Editing a minibinder against a Bacillota carrier domain-containing protein

The target is a carrier domain-containing protein from a Bacillota bacterium, or possibly one domain of it.

Target sequence: MIQCHITEILHKKFGVSDKLLIARNWDEPLTGNLFRFSGVDLAYLFFELELVFEMRITSHYLDSYGFCSINSIAEIIRRCITYPQSC

Starting binder sequence: QLKEELEKFKKYYEEYKKKKEKEGKELAAGQSEKAFKKVINKLMKAIKEDPEEAKRILKAVKKLMAQSLKEQQ

Structure prediction before any mutation:
Amino acid sequence: MIQCHITEILHKKFGVSDKLLIARNWDEPLTGNLFRFSGVDLAYLFFELELVFEMRITSHYLDSYGFCSINSIAEIIRRCITYPQSC
Amino acid sequence: QLKEELEKFKKYYEEYKKKKEKEGKELAAGQSEKAFKKVINKLMKAIKEDPEEAKRILKAVKKLMAQSLKEQQ
């Protein structure tokens, strides 16, 4: 499950509490009041996701699917897995 | 130019930090500083070693920074 890989990165690399990483919160914006990520935190997360999933994510995916929540990020990754030549 | 874009990113982060300090809100300061250093180091390495990768990375960083500002408004 892609979301579980994302939550593991958030916990281990960003120190996010497991209590915040429950499925109920997977649509919450990472830059919102719950997670309080900055733009630089999003950029670092982007690099870690490319490393962990062994992919390059083109910036056009960021336009279409929004890099904003655990679920929206999982959808970007799912699309890159399904259509690897588009990444 | 790639150097200009890197300097814009550094300036954005410094302005963002000052804004949060004035609001009396600490970022997750240790985490955001770690993230800033990781991003800077990756950009600097790519600019020197792989300019096409640097271009790809800079486009993504710019979009993520712009998105974060929009969502905070």

All structures and binding effects described here are predicted by computation rather than measured in a laboratory.

The first variant carries Arg56Trp and Gln72Leu, and its predicted binding is worse than that of the starting design, which remains the current lead. In helix 3, binder Arg56 forms a salt bridge with target Glu50 and a hydrogen bond to the backbone of target Ile57. Tryptophan instead lies against target Phe46 and Arg56 through Ser59, where its bulk may fit poorly. Binder position 72 gives up only a faint contact, but the two effects cannot be separated.

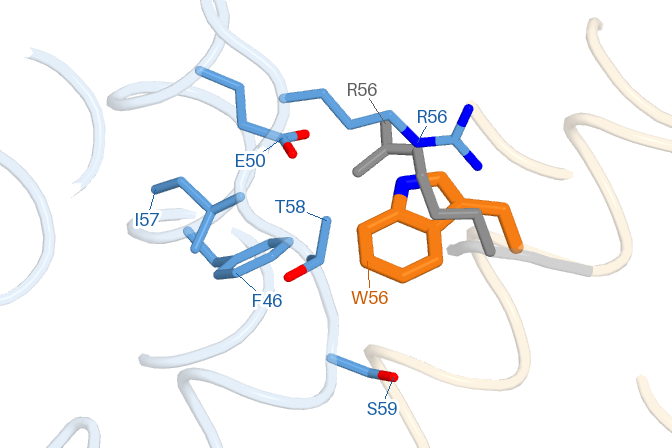
Arg56Trp beside target Phe46, Glu50 and Arg56 through Ser59, with the old side chain gray, the new one orange and target residues blue. In every panel, a dashed line is a polar contact in that particular model; the text follows the consensus of the predictions, so the two can differ.

The Ala35Ser and Ile57Gln variant gains predicted strength over the current lead. In helix 2, serine keeps alanine's place against target Val40, Asp41 and Tyr44, and its hydroxyl adds a hydrogen bond to Asp41. In helix 3, glutamine rests on target Phe47 as isoleucine does. The new bond is a plausible cause, though either edit could contribute. Both are carried forward.

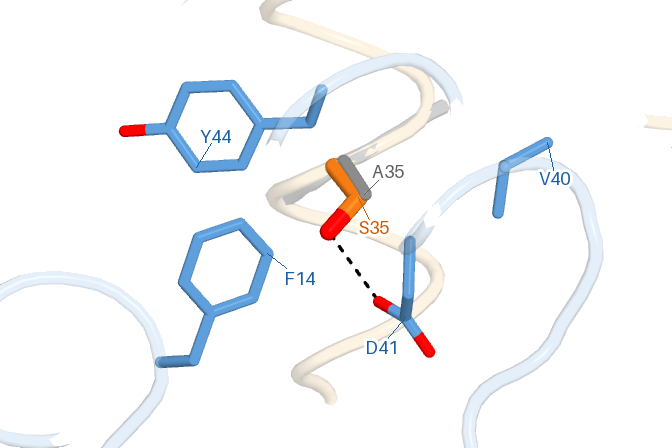
Ala35Ser with target Phe14, Val40, Asp41 and Tyr44.

Against the target, the Arg56Met variant is predicted to perform on par with the current lead. Methionine makes no lasting target contact, so arginine's salt bridge appears dispensable, perhaps because repulsion from the target's own Arg56 offsets it. Losing that bridge is therefore unlikely to explain the tryptophan result. Arginine stays.

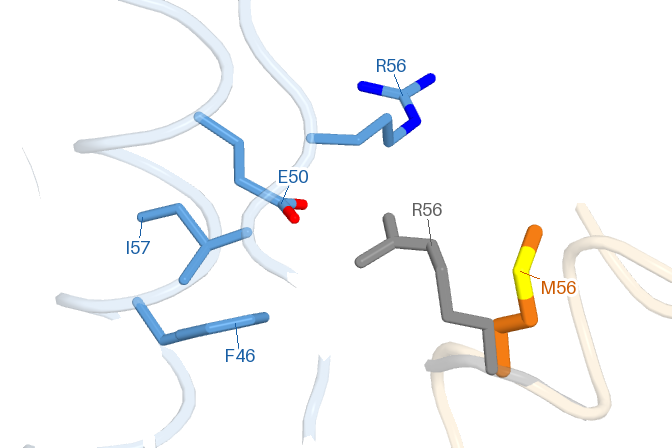
Arg56Met with target Phe46, Glu50, Arg56 and Ile57.

With Tyr13Asp and Gln57Asn in the binder, computed binding worsens. Tyr13 in helix 1 covers target Val40, whereas aspartate hardly reaches it and brings a charge toward a nonpolar surface. Asparagine still meets target Phe47, but neighbouring binder Arg56 loses its bonds to target Glu50 and Ile57. Uncovering Val40 may be the cost, although the edits are not tested apart. Neither is kept.

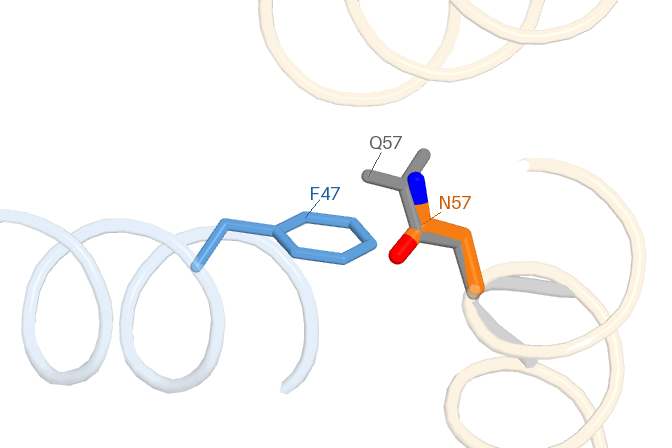
Gln57Asn with target Phe47.

The modelled interaction of the Val39Leu and Gln67Leu variant keeps the strength of the current lead. In helix 2, the larger Leu39 adds target Val40 to valine's contacts with Ala43, Tyr44 and Phe47. In helix 3, Leu67 trades a hydrogen bond to the backbone of target Phe67 for nonpolar contact with target Leu62. Gains and losses may cancel, and the lead is unchanged.

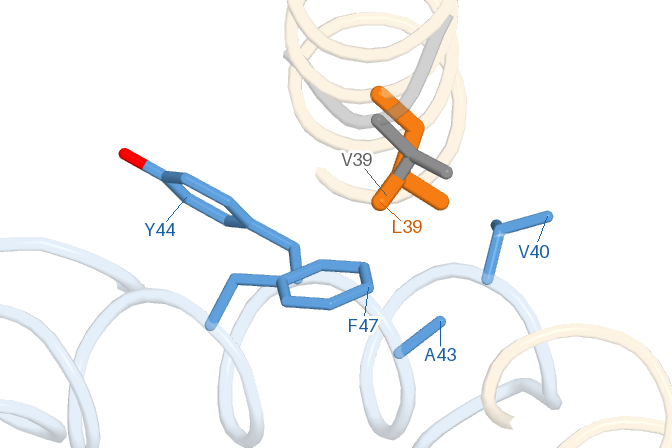
Val39Leu with target Val40, Ala43, Tyr44 and Phe47.

The Gln31Arg and Ser32Ala variant is expected to perform better than the current lead. In helix 2, Gln31 only leans on target Phe14, while arginine hydrogen-bonds to the backbones of target Phe14 and Phe35 and lies against Phe37 and Asp41. Its length and positive tip seem well suited to backbone oxygens near an acidic residue. Alanine gives up serine's hydrogen bonds to target Ser38 and Asp41. The gain belongs to the pair, and both edits join the lead.

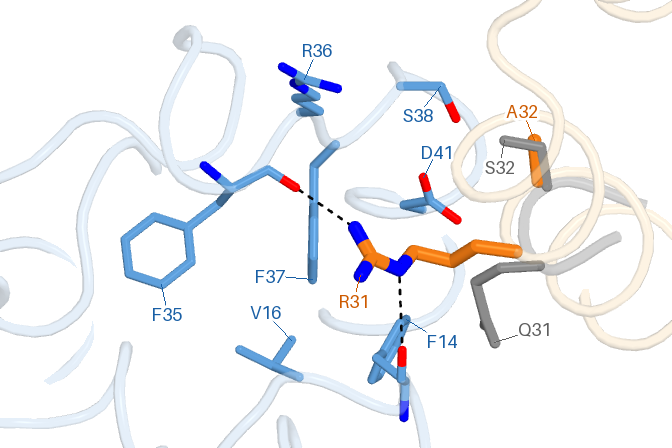
Gln31Arg and Ser32Ala with target Phe14, Phe35, Phe37, Ser38 and Asp41.

Predicted binding worsens with Phe9Leu and Val61Tyr. In helix 1, leucine loses phenylalanine's contact with target Val40. In helix 3, Val61 touches target Phe47, but tyrosine settles against Val40 and Ala43 instead. A large, polar-tipped ring may be awkward on this nonpolar patch, though either edit could be responsible. Both are dropped.

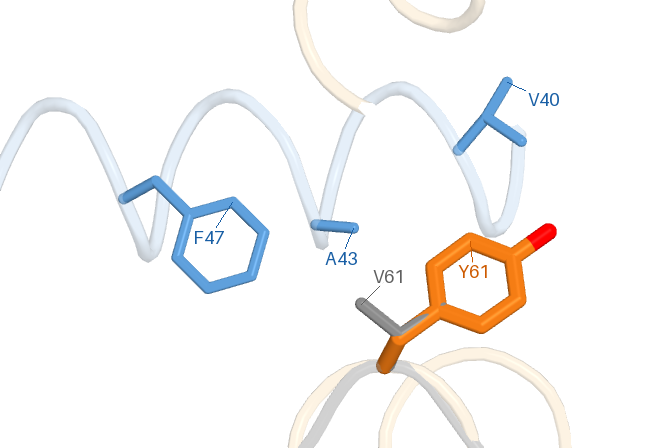
Val61Tyr with target Val40, Ala43 and Phe47.

The Lys25Asp variant makes a stronger computed interaction than the current lead. Lysine, in the loop between helices 1 and 2, has no stable target partner, while aspartate forms a salt bridge with target Arg36. Binder Tyr16 also gains a hydrogen bond to that arginine's backbone, although binder Met65 loses contact with target Gly39 and Val40. Charge complementarity probably explains the benefit, and Asp25 is carried forward.

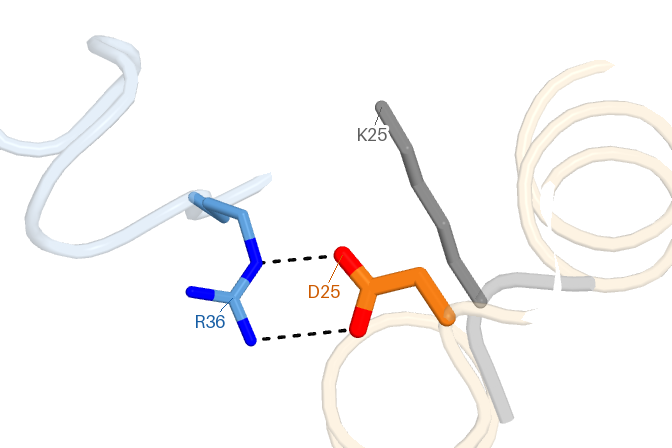
Lys25Asp with target Arg36.

The Leu27Glu and Ser68Ala variant is predicted to perform about as well as the current lead. In helix 2, glutamate turns leucine's glancing contact with target Arg36 into a salt bridge, which may add little because binder Asp25 already pairs with that charge. In helix 3, serine and alanine alike only graze the target around Thr31 and Gly39. Neither edit is adopted.

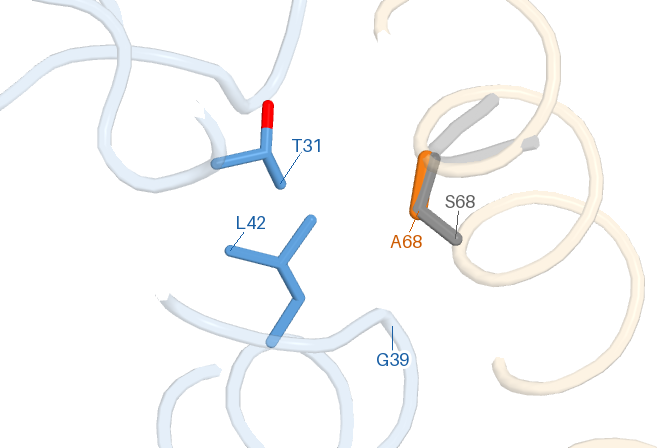
Ser68Ala with target Thr31, Gly39 and Leu42.

With Ser68Ala alone, modelled binding holds steady. Contact with target Thr31 and Gly39 remains marginal, suggesting that the hydroxyl contributes little and that this edit hides no benefit from Leu27Glu. The lead keeps serine.

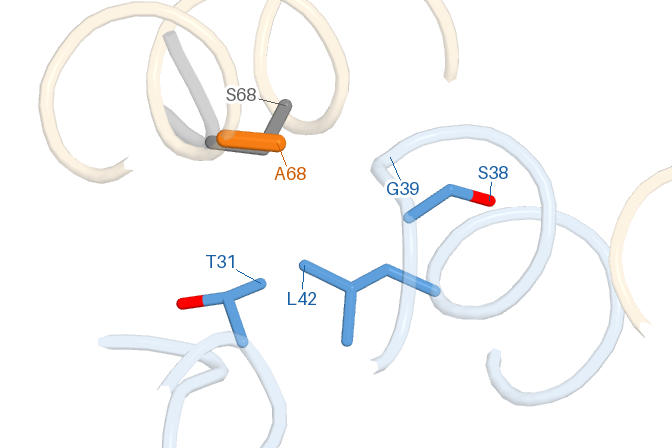
Ser68Ala with target Thr31, Ser38, Gly39 and Leu42.

The Arg31Gln and Phe36Ser variant loses predicted strength against the current lead. Glutamine still touches target Phe14 but lacks arginine's hydrogen bonds to the target backbone. Also in helix 2, serine scarcely reaches target Val40, which the phenylalanine ring covers. Either loss could matter, and both edits are discarded.

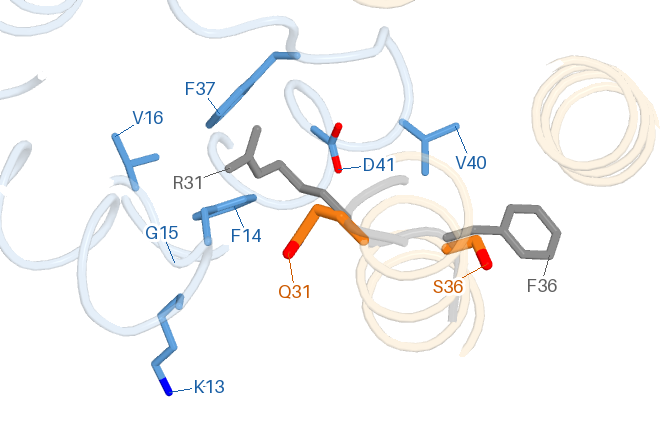
Arg31Gln and Phe36Ser with target Phe14, Phe37, Val40 and Asp41.

Against the target, the Glu71Gln variant is expected to match the current lead. Near the end of helix 3, both side chains hydrogen-bond to target Thr31, so this contact seems not to need a charge. Glutamate stays.

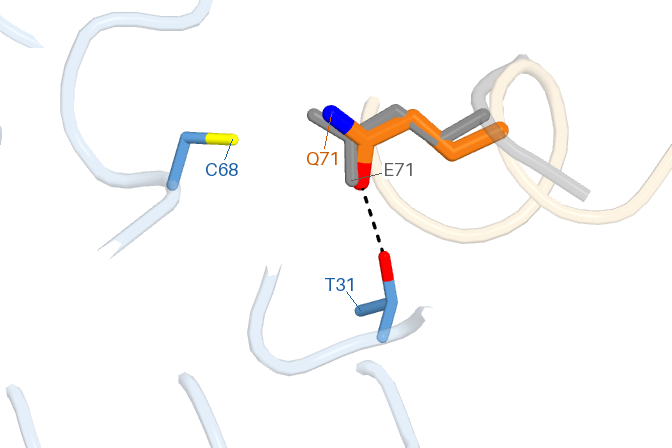
Glu71Gln with target Thr31 and Cys68.

When Met65Ile accompanies Glu71Gln, computed binding is again steady. In helix 3, isoleucine reaches target Gly39, whereas methionine now has no persistent contact, and Gln71 preserves the bond to target Thr31. The added packing brings no evident benefit, so the lead stands.

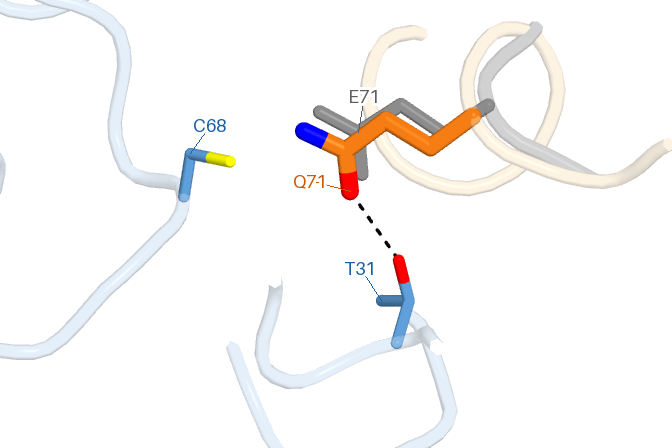
Glu71Gln in the paired variant, with target Thr31 and Cys68.

The Lys3Gln and Phe9Met variant retains the predicted strength of the current lead. In helix 1, neither residue at position 3 engages the target, and methionine loses phenylalanine's contact with target Val40. That tolerance hints that Val61Tyr is the costlier edit in its earlier pairing with Phe9Leu. The lead is unchanged.

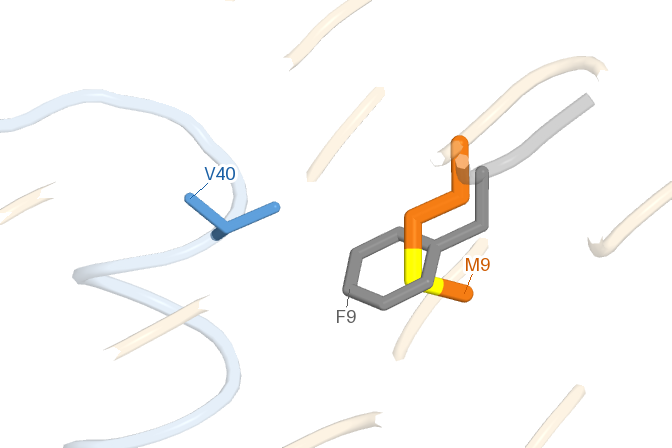
Phe9Met with target Val40.

The Tyr16Phe variant is modelled as performing on par with the current lead. Removing this helix 1 hydroxyl removes the hydrogen bond to the backbone of target Arg36, but the ring stays on target Ser38 and also meets Phe37. The bond may be worth little, or the packing may compensate. Tyrosine is retained.

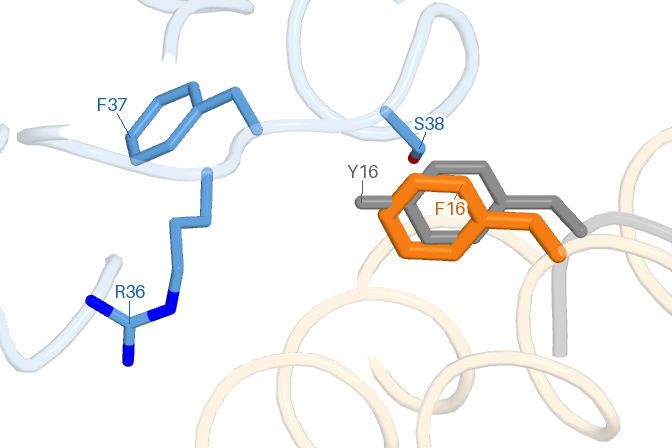
Tyr16Phe with target Arg36, Phe37 and Ser38.

With Arg31Ile in the binder, predicted binding worsens. The shorter, nonpolar side chain cannot hydrogen-bond to target Phe14 and Phe35, and only brushes Phe14 and Asp41. Binder Tyr16 and Asp25 also lose some contact with target Arg36. This single edit gives the clearest evidence that arginine matters here, and it is not kept.

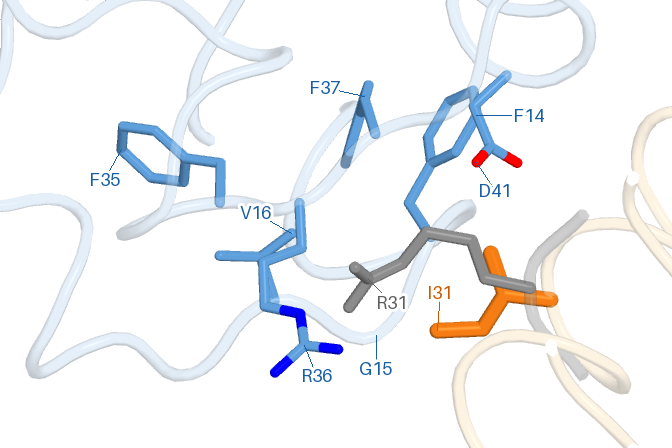
Arg31Ile with target Phe14, Phe35, Arg36, Phe37 and Asp41.

The best design overall carries Lys25Asp, Gln31Arg, Ser32Ala, Ala35Ser and Ile57Gln, and is predicted to bind far better than the starting design.

Final binder sequence: QLKEELEKFKKYYEEYKKKKEKEGDELAAGRAEKSFKKVINKLMKAIKEDPEEAKRQLKAVKKLMAQSLKEQQ

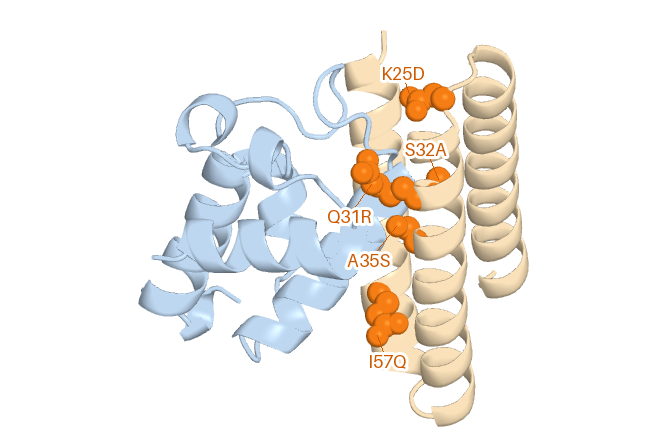
The final complex, with the target pale blue, the binder pale orange and side chains that differ from the start as orange spheres.

The predictions favor a binder that covers the target's nonpolar face and places well-matched polar groups beside it. Binder Tyr13 and Phe36 sit at target Val40, binder Val39, Gln57 and Val61 meet target Phe47, and binder Leu64, never edited, lies among target Leu42, Ala43, Phe46, Leu62 and Phe67. The best-supported polar choices are arginine at binder position 31, reaching the backbones of target Phe14 and Phe35, and aspartate at 25, facing target Arg36. A small hydrogen-bond donor at 35 also appears to suit target Asp41, though that evidence comes from a pair of edits.

The predictions disfavor replacing binder Arg31 with a shorter side chain. Less certainly, because these edits come in pairs, they disfavor small polar residues at binder positions 13 and 36, asparagine at 57, and bulky aromatics at 56 and 61. Extra contact is not enough in itself: neither another salt bridge to target Arg36 nor added packing from binder positions 39 and 65 improves predicted binding in the variants tried.